This site asks a binder to solve two problems at once. Part of it is greasy, with leucine, tryptophan and phenylalanine side chains that reward close, water-excluding contact. Right beside that patch sit an arginine and a glutamate, whose opposite charges each call for a partner of the other sign. A good binder must bury the first kind of surface without leaving the second unanswered.

The target is a phage protein from Gammaproteobacteria, and the binder is a nanobody. Every complex described here was modelled, and every effect on binding was inferred from those models, not measured.

Target sequence: MNKNLQKTADQLQQWLTAKGYEVRTSQICHTPLLAVTGPLPSEMKARAVLSRECLAGVVREVALVRFGGCVLHWRQ
Starting nanobody: QVQLVESGGGLVQVGGSLRLSCVVSGSTSGILGTGWYRQAPGKRREMVADIDTADETAYAGSVKGRFTISRDNAKKTSYLQMNNVKPEDTGVYYCRLLGDPDYWGQGTQVTVSS

Structure prediction before any mutation:
Amino acid sequence: MNKNLQKTADQLQQWLTAKGYEVRTSQICHTPLLAVTGPLPSEMKARAVLSRECLAGVVREVALVRFGGCVLHWRQ
Amino acid sequence: QVQLVESGGGLVQVGGSLRLSCVVSGSTSGILGTGWYRQAPGKRREMVADIDTADETAYAGSVKGRFTISRDNAKKTSYLQMNNVKPEDTGVYYCRLLGDPDYWGQGTQVTVSS
């Protein structure tokens, strides 16, 4: 993983954790992926691609955000 | 210690252009990006544009296509180019460093006149 991308991913995790979000990190093809539980913050709304997913009959809104070369996946 | 100083505000005619600058002094460690926000009298402060550490940008729908955010890392400066301004663009414009903690400038007044 690119050192600059890992630094950005760490900064994003710190920022979100300081706001009280639960964050799990992983990667897809050397791109950091941050799985975030909670409502989409205002800072991310302009970058979000909104969709819905259905898992086990439950429909929920999800948001995919690209930020700083990282990918954030929000489950609201 | 981080300080942000906005400049470039003032009077501008409808349809005109204006460029705002935000100069950052101090350490930028831990910063995720730079943004511009604005607040009109009696309204909540709203996001206008931001740019992240990968130079990816985002804009409020009301300014998309008219405003452009950029930055010069060597000068520690963020710019907001405002083109084709409208009366609703009137307000105090604030520079923000998104991070933990957040940093805000003092604001610069932009007034659009007909």

Numbering runs sequentially along each chain and follows no antibody scheme. On the target, helices supply Gln11, Leu12, Trp15, Glu43 and Arg47, a strand supplies Phe67, and a loop supplies Gly68. In the starting model, binder Leu32 (CDR1) lay on Gln11, Leu12, Trp15 and Phe67. Asp50 and Asp52 (CDR2) formed salt bridges with Arg47, and Arg96 (CDR3) formed one with Glu43. Each round altered the working design, and its changes were kept only if they were predicted to improve it.

### Round 1: positions 33, 52 and 59

The changes were p.Gly33Ala in CDR1, with p.Asp52Glu and p.Tyr59Arg in CDR2. Together they were expected to make a stronger binder, and all three were carried forward. Glu52 kept its side-chain hydrogen bond to the Gly68 backbone and its packing on Arg47 and Phe67, though the modelled salt bridge to Arg47 was gone. Ala33 just reached Phe67, while residue 59 stayed at the edge of Ala46. The contacts do not show which change helped.

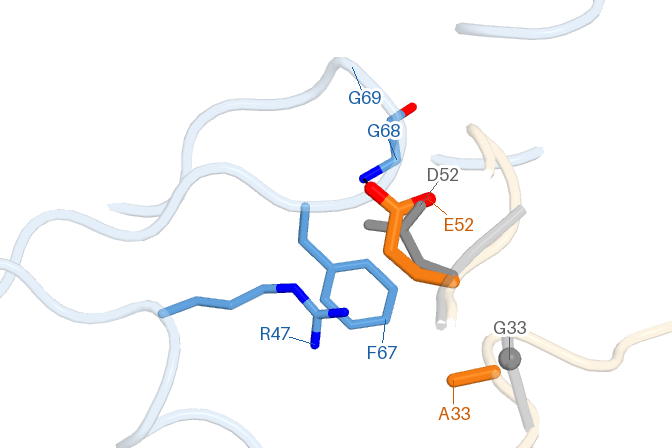
Close-up of p.Asp52Glu and p.Gly33Ala near target Arg47, Phe67, Gly68 and Gly69, with old side chains gray, new ones orange and target residues blue. Here and below, any dashes link polar atoms that lie close in one sampled model; the text goes by what most predictions agree on, which may be fewer bonds.

### Round 2: positions 31, 51 and 53

Next came p.Ile31His in CDR1 with p.Ile51Glu and p.Thr53Tyr in CDR2. Predicted affinity decreased sharply, and the working design stood. The original residues made only light contact: Ile31 with Gln11, Ile51 with Arg47, and Thr53 with Thr8 and Gly68. The model could not place the altered binder reliably, so its new contacts are unknown. Added bulk and polarity may have been poorly tolerated, but the three effects cannot be separated.

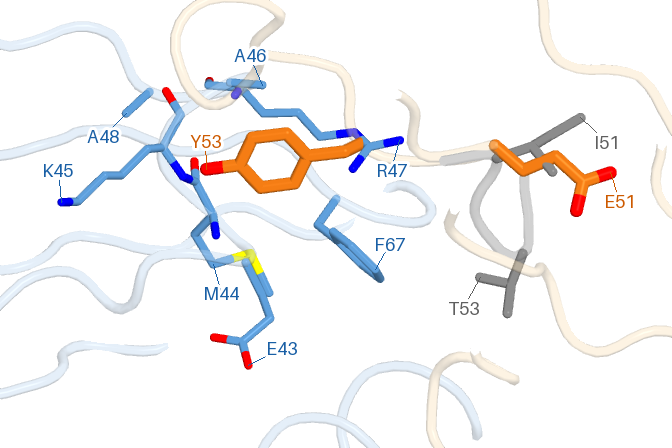
Close-up of p.Thr53Tyr and p.Ile51Glu, laid onto the earlier design's pose, with target Glu43, Ala46, Arg47 and Phe67 among the residues drawn.

### Round 3: positions 30, 32, 33 and 51

This round combined p.Gly30His, p.Leu32Asp and p.Ala33Trp in CDR1 with p.Ile51Glu in CDR2. The combination was computed to be highly unfavorable and was dropped. Leu32 had been covering Gln11, Leu12, Trp15 and Phe67, and a charged aspartate is a poor match for that greasy surface. That is a plausible contributor, no more, since three other changes came with it and the binding pose was lost.

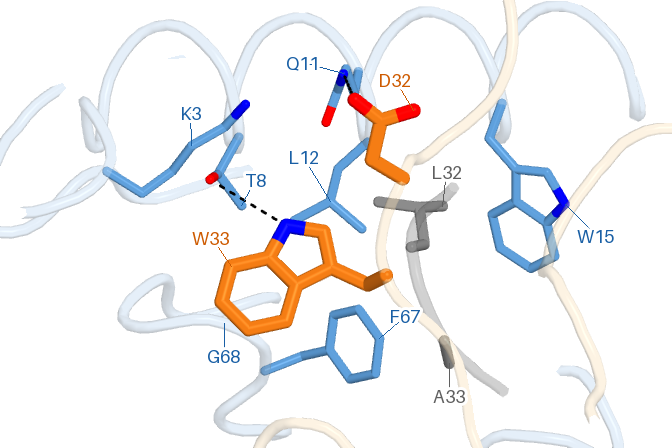
Close-up of p.Leu32Asp and p.Ala33Trp, with target Leu12, Trp15 and Phe67 among the residues drawn.

### Round 4: position 102

A single change, p.Asp102Leu, was made in CDR3. It was expected to give a much weaker binder, so Asp102 stayed. This is surprising on charge alone, because Asp102 sat near target Glu43, where two negative charges should repel. Leucine removed that clash, yet no trustworthy pose emerged. The listed contacts do not explain the loss.

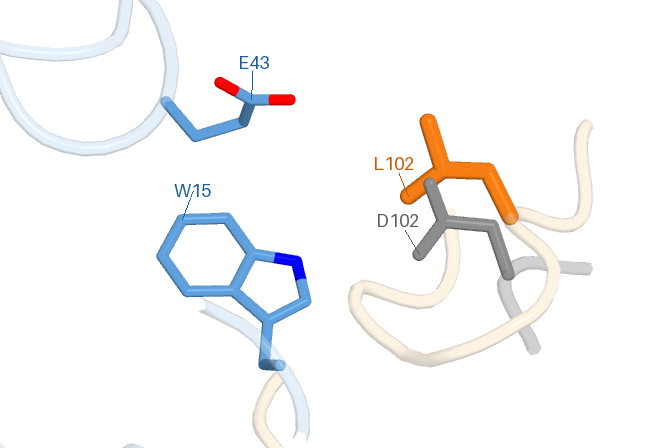
Close-up of p.Asp102Leu, with target Trp15 and Glu43.

### Round 5: positions 52, 54, 56 and 100

Three CDR2 changes, p.Glu52Ile, p.Ala54Thr and p.Glu56Arg, were joined by p.Asp100Asn in CDR3. Predicted affinity fell steeply, and none was kept. Before the change, Glu52 touched Arg47 and Phe67 and bonded to the Gly68 backbone, Ala54 packed on Gly68, and Asp100 both packed on and hydrogen-bonded to Gln14. The set removed two acids near Arg47 and added an arginine, so charge repulsion is a likely factor. With the pose uncertain, no one change can be blamed.

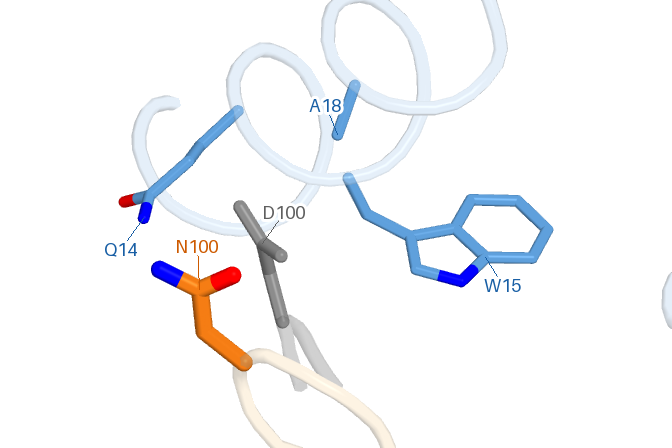
Close-up of p.Asp100Asn, laid onto the earlier design's pose, with target Gln14, Trp15 and Ala18.

### Round 6: position 57

Here p.Thr57Ser, in CDR2, was tested alone. It was computed to be strongly unfavorable, and Thr57 was retained. The threonine had only grazed Arg47, and serine differs from it by one missing methyl group. So small a loss does not account for so large a predicted effect, particularly as the model gave no settled position for the variant.

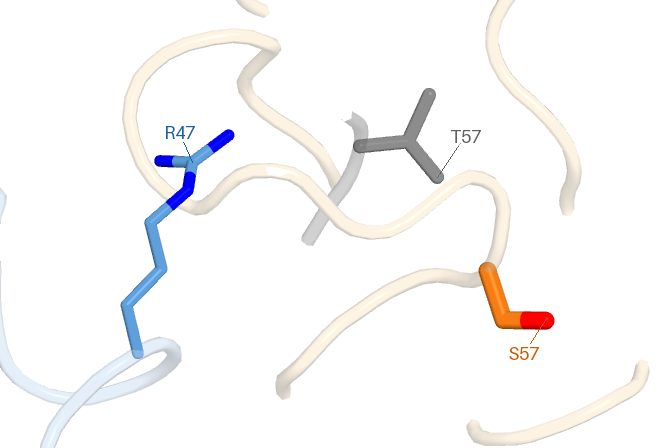
Close-up of p.Thr57Ser, laid onto the earlier design's pose, with target Arg47.

### Round 7: positions 30, 32, 51 and 59

The four changes were p.Gly30Lys and p.Leu32Phe in CDR1, and p.Ile51Phe and p.Arg59Glu in CDR2. As a set they were expected to bind far more weakly, and the working design was unchanged. Phenylalanine at 32 is still hydrophobic, but it is larger and flatter than the leucine that covered Leu12, Trp15 and Phe67. Its shape may have fitted badly. The other changes could equally be responsible, and the pose was not resolved.

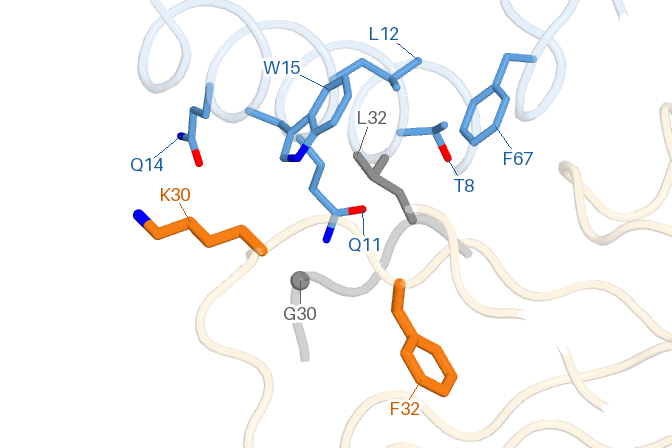
Close-up of p.Leu32Phe and p.Gly30Lys, with target Gln11, Leu12, Trp15 and Phe67 among the residues drawn.

### Round 8: position 32

Only p.Leu32Pro was introduced, in CDR1. A large drop in predicted affinity followed, and Leu32 was restored. With no other change present, this result does belong to position 32. Proline is smaller than leucine and stiffens the backbone, so it probably could not cover Gln11, Leu12, Trp15 and Phe67 in the same way, although the variant's own contacts could not be modelled dependably.

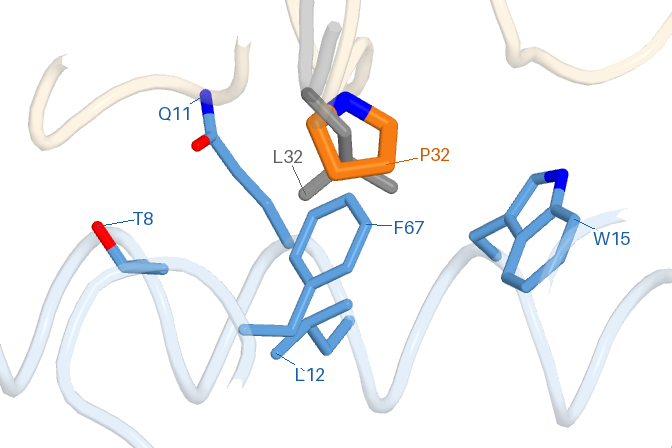
Close-up of p.Leu32Pro, with target Thr8, Gln11, Leu12, Trp15 and Phe67.

### Round 9: position 28

One CDR1 residue was altered, p.Thr28Val. The variant was computed to be favorable and became the working design. Neither Thr28 nor Val28 made a steady contact with the target, so any benefit must have been indirect. The one recorded shift was in CDR3, where Asp102 no longer sat close to the like-charged Glu43. That may have eased some repulsion, but how residue 28 caused it is unclear.

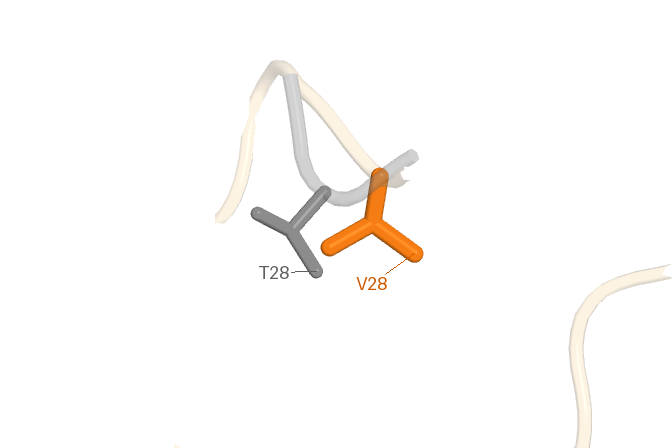
Close-up of p.Thr28Val, with no target residue near enough to be drawn.

### Round 10: positions 32, 51, 57 and 100

This set comprised p.Leu32Ile in CDR1, p.Ile51Val and p.Thr57Leu in CDR2, and p.Asp100Val in CDR3. It was expected to be a much weaker binder and went no further. All four new side chains are hydrophobic, yet greasiness alone did not rescue the interface. Asp100 lost its hydrogen-bonding group for Gln14, and Leu32 was replaced by a branched isomer. The pose was unreliable, so the cause stays open.

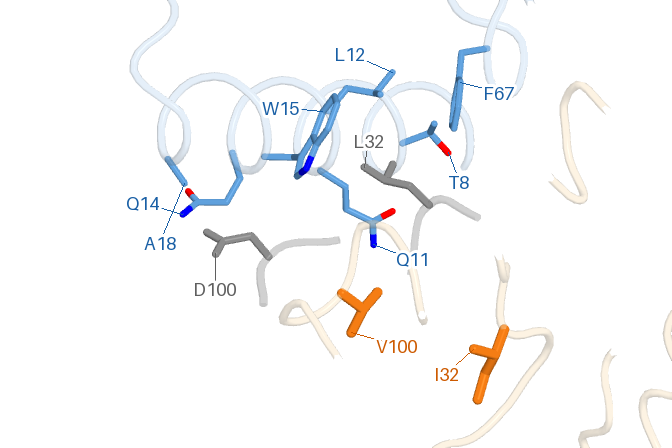
Close-up of p.Leu32Ile and p.Asp100Val, laid onto the earlier design's pose, with target Leu12, Gln14, Trp15 and Phe67 among the residues drawn.

### Round 11: positions 31, 53, 56 and 100

The changes were p.Ile31Val in CDR1, p.Thr53Val and p.Glu56Asp in CDR2, and p.Asp100Leu in CDR3. Predicted affinity increased, and all four were adopted. Leu100 gave up the hydrogen bond to Gln14 but now packed on Gln14, Trp15 and Ala18. Asp56 kept its backbone hydrogen bond to Arg47 and added a salt bridge to it. Greasy contact and charge pairing both plausibly helped, though their shares cannot be divided.

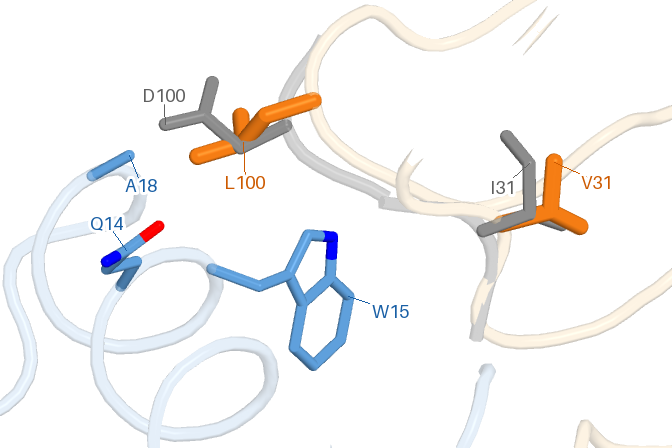
Close-up of p.Asp100Leu and p.Ile31Val, with target Gln14, Trp15 and Ala18.

### Round 12: position 52

A lone CDR2 change, p.Glu52Gln, replaced an acid with its neutral counterpart. It was computed to be severely unfavorable, so Glu52 remained. The modelled contacts were identical: packing on Arg47 and Phe67, and a side-chain hydrogen bond to the Gly68 backbone. What disappeared was the negative charge beside Arg47, which is the likeliest reason for the loss.

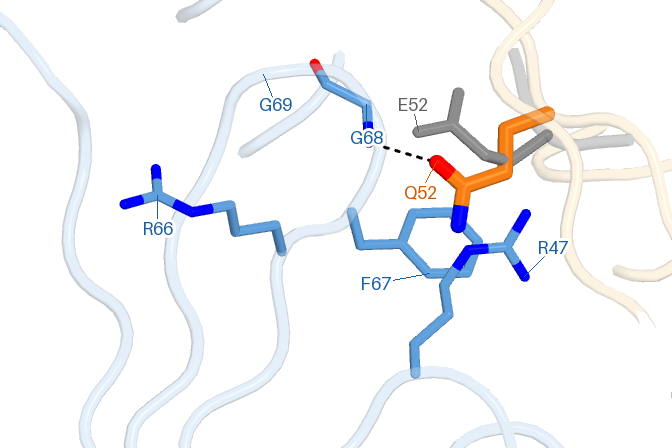
Close-up of p.Glu52Gln, with target Arg47, Arg66, Phe67, Gly68 and Gly69.

### Round 13: positions 50, 99 and 100

In this round p.Asp50Leu in CDR2 accompanied p.Gly99Asn and p.Leu100Thr in CDR3. The trio was expected to weaken binding greatly and was rejected. Leu50 packed on Phe67 but lost Asp50's salt bridge to Arg47. Thr100 held Gln14 and gained a side-chain hydrogen bond to the Trp15 backbone, but gave up packing on Trp15 and Ala18. Losing charge pairing and greasy contact together probably outweighed the gains.

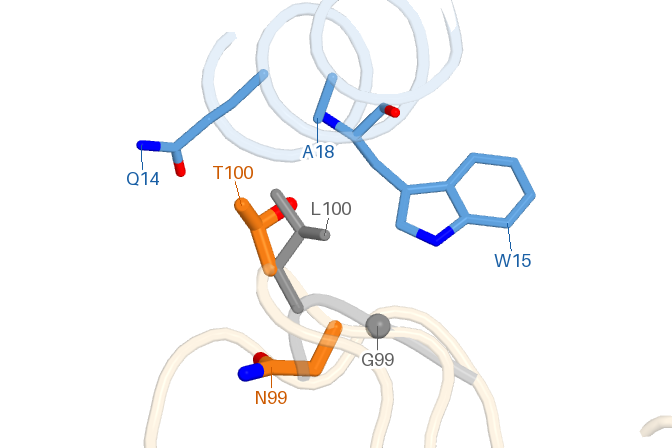
Close-up of p.Leu100Thr and p.Gly99Asn, with target Gln14, Trp15 and Ala18.

### Round 14: positions 32, 57 and 98

The changes were p.Leu32Ile in CDR1, p.Thr57Ala in CDR2 and p.Leu98Trp in CDR3. The result was a predicted weaker binder, and the previous residues were kept. Trp98 reached further than Leu98, adding Met44 and Phe67 to Trp15 and Glu43. Ile32, however, lost contact with Leu12. More contact at one position did not ensure a better interface, and the individual contributions are unknown.

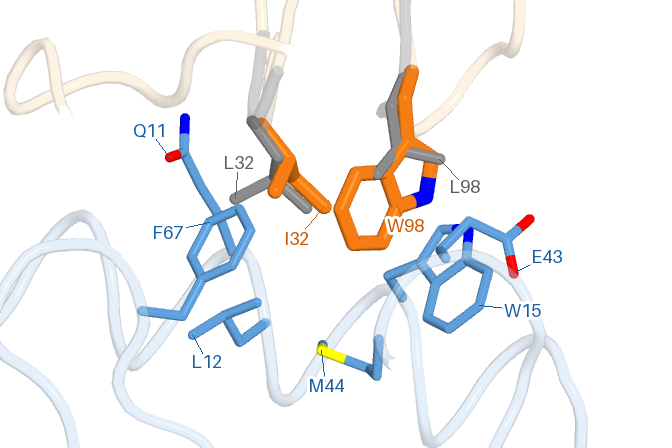
Close-up of p.Leu32Ile and p.Leu98Trp, with target Leu12, Trp15, Glu43, Met44 and Phe67 among the residues drawn.

### Round 15: positions 33, 52, 53 and 100

Four changes came together: p.Ala33Leu in CDR1, p.Glu52Asp and p.Val53Thr in CDR2, and p.Leu100Pro in CDR3. Predicted affinity decreased, and the working design held. There were gains: Leu33 packed on Phe67, Asp52 formed a salt bridge with Arg47, and Thr53 hydrogen-bonded to Thr8. Against these, Asp56 lost its own salt bridge with Arg47, and Pro100 only brushed Gln14. The lost hydrophobic cover at position 100 is one plausible cost.

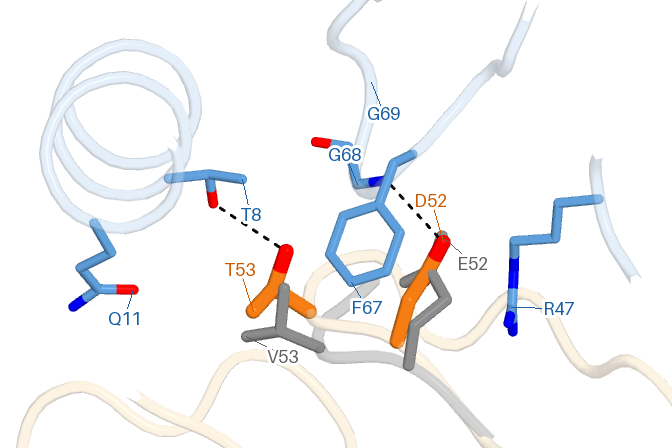
Close-up of p.Glu52Asp and p.Val53Thr, with target Thr8, Arg47, Phe67 and Gly68 among the residues drawn.

### Round 16: positions 56, 98 and 99

This time p.Asp56Glu in CDR2 was combined with p.Leu98Ser and p.Gly99Arg in CDR3. The set was computed to be unfavorable and was not kept. Glu56 retained the backbone hydrogen bond to Arg47 but not the salt bridge. Ser98 still met Trp15 but left Glu43, and Leu100 lost Trp15. Asp102 gained a salt bridge to Lys19, yet the smaller, polar serine probably gave poorer greasy cover.

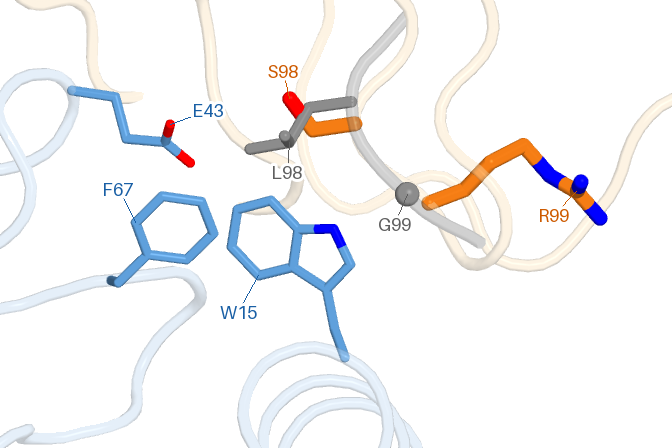
Close-up of p.Leu98Ser and p.Gly99Arg, with target Trp15, Glu43 and Phe67.

### Round 17: positions 50, 59, 98 and 99

The combination was p.Asp50Glu and p.Arg59Thr in CDR2 with p.Leu98Phe and p.Gly99Val in CDR3. It was expected to bind much more weakly, and nothing was carried forward. Glu50 preserved the negative charge that Asp50 had offered Arg47, but its side chain is longer. Phe98 and Val99 also added bulk near Trp15. Crowding is a reasonable guess, though no dependable pose was available to test it.

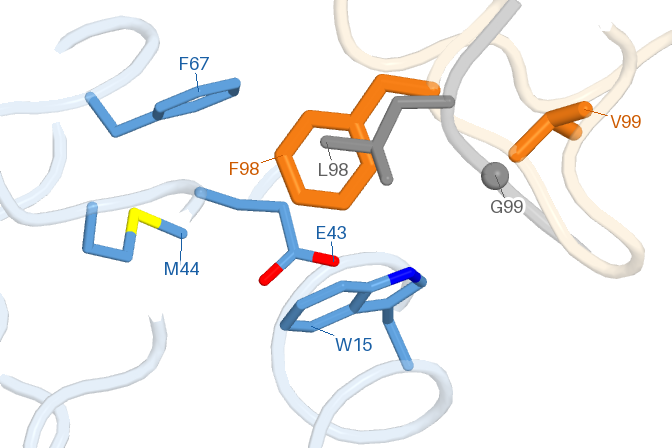
Close-up of p.Leu98Phe and p.Gly99Val, with target Trp15, Glu43, Met44 and Phe67.

### Round 18: position 53

The only change was p.Val53Tyr, in CDR2. Predicted affinity dropped heavily, so Val53 stayed. Valine had lightly touched Thr8 and Gly68, whereas tyrosine packed more fully on Thr8. That extra contact evidently did not pay. The likely problem is size, as a large aromatic ring replaced a compact side chain.

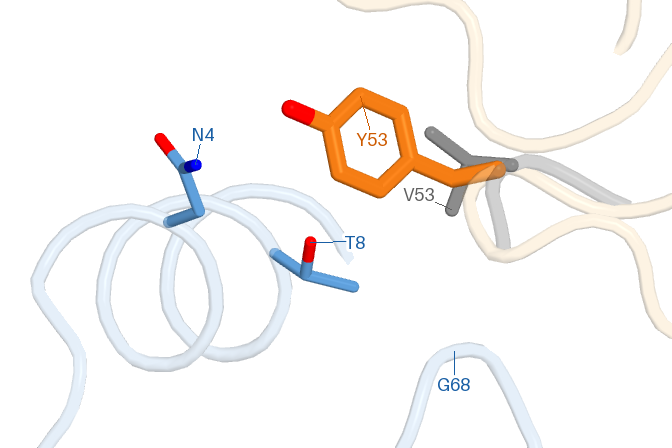
Close-up of p.Val53Tyr, with target Asn4, Thr8 and Gly68.

### Round 19: positions 32, 50 and 54

Here p.Leu32Ile in CDR1 joined p.Asp50Trp and p.Ala54Asp in CDR2. The set was computed to be very unfavorable and was discarded. Trp50 could no longer supply the negative charge that Asp50 had paired with Arg47, which is a probable cost. Ala54's packing on Gly68 was also put at risk, but the pose was unsettled and the three effects remain entangled.

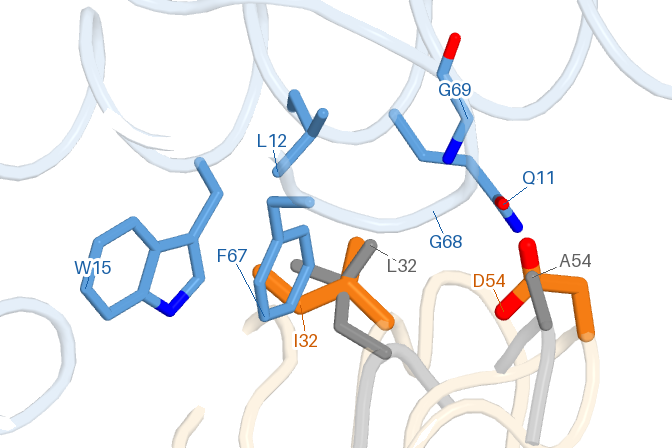
Close-up of p.Leu32Ile and p.Ala54Asp, with target Leu12, Trp15, Phe67 and Gly68 among the residues drawn.

### The final design

The best design overall was the one that emerged from round 11. It is expected to be a far stronger binder than the starting nanobody, although its modelled interface carries only moderate confidence.

Final nanobody: QVQLVESGGGLVQVGGSLRLSCVVSGSVSGVLATGWYRQAPGKRREMVADIEVADDTARAGSVKGRFTISRDNAKKTSYLQMNNVKPEDTGVYYCRLLGLPDYWGQGTQVTVSS

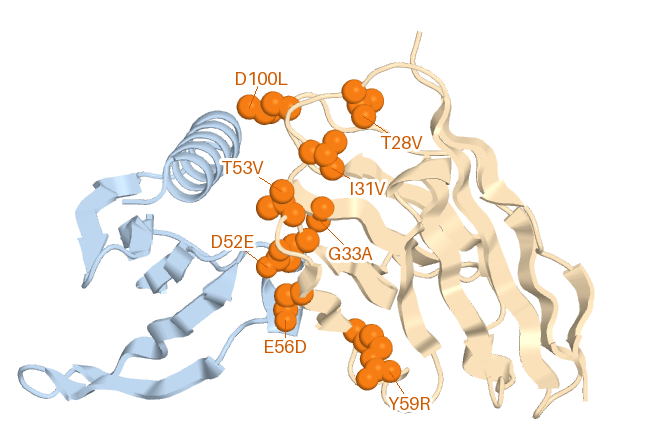
The whole final complex, with the target pale blue, the binder pale orange, and the side chains that differ from the start shown as orange spheres.

### What this target wants from a binder

The predictions favor a leucine at binder position 32, set against Gln11, Leu12, Trp15 and Phe67. Proline alone was strongly unfavorable there, and every set containing aspartate, phenylalanine or isoleucine also did worse. In CDR3, leucines at 98 and 100 cover Trp15 and its neighbors. Alternatives to both leucines lost ground, but always alongside other changes, so that preference is less certain.

Around Arg47, the predictions favor negative charge. Glu52 has the clearest support, since neutral glutamine was computed to weaken the design despite unchanged contacts. Asp50 and Asp56 fit the same pattern, with less certainty because they were never tested alone; sets that swapped either for the longer glutamate also did worse. Arg96 answers Glu43 with the opposite charge and was never varied.

Position 53 favors something compact, such as valine, over tyrosine. Threonine at 57 and aspartate at 102 are best left alone, even though their contacts do not explain why. The main things the predictions warn against are neutralizing the acids that face Arg47, disturbing Leu32, and assuming that a bigger side chain with more contacts will raise predicted affinity.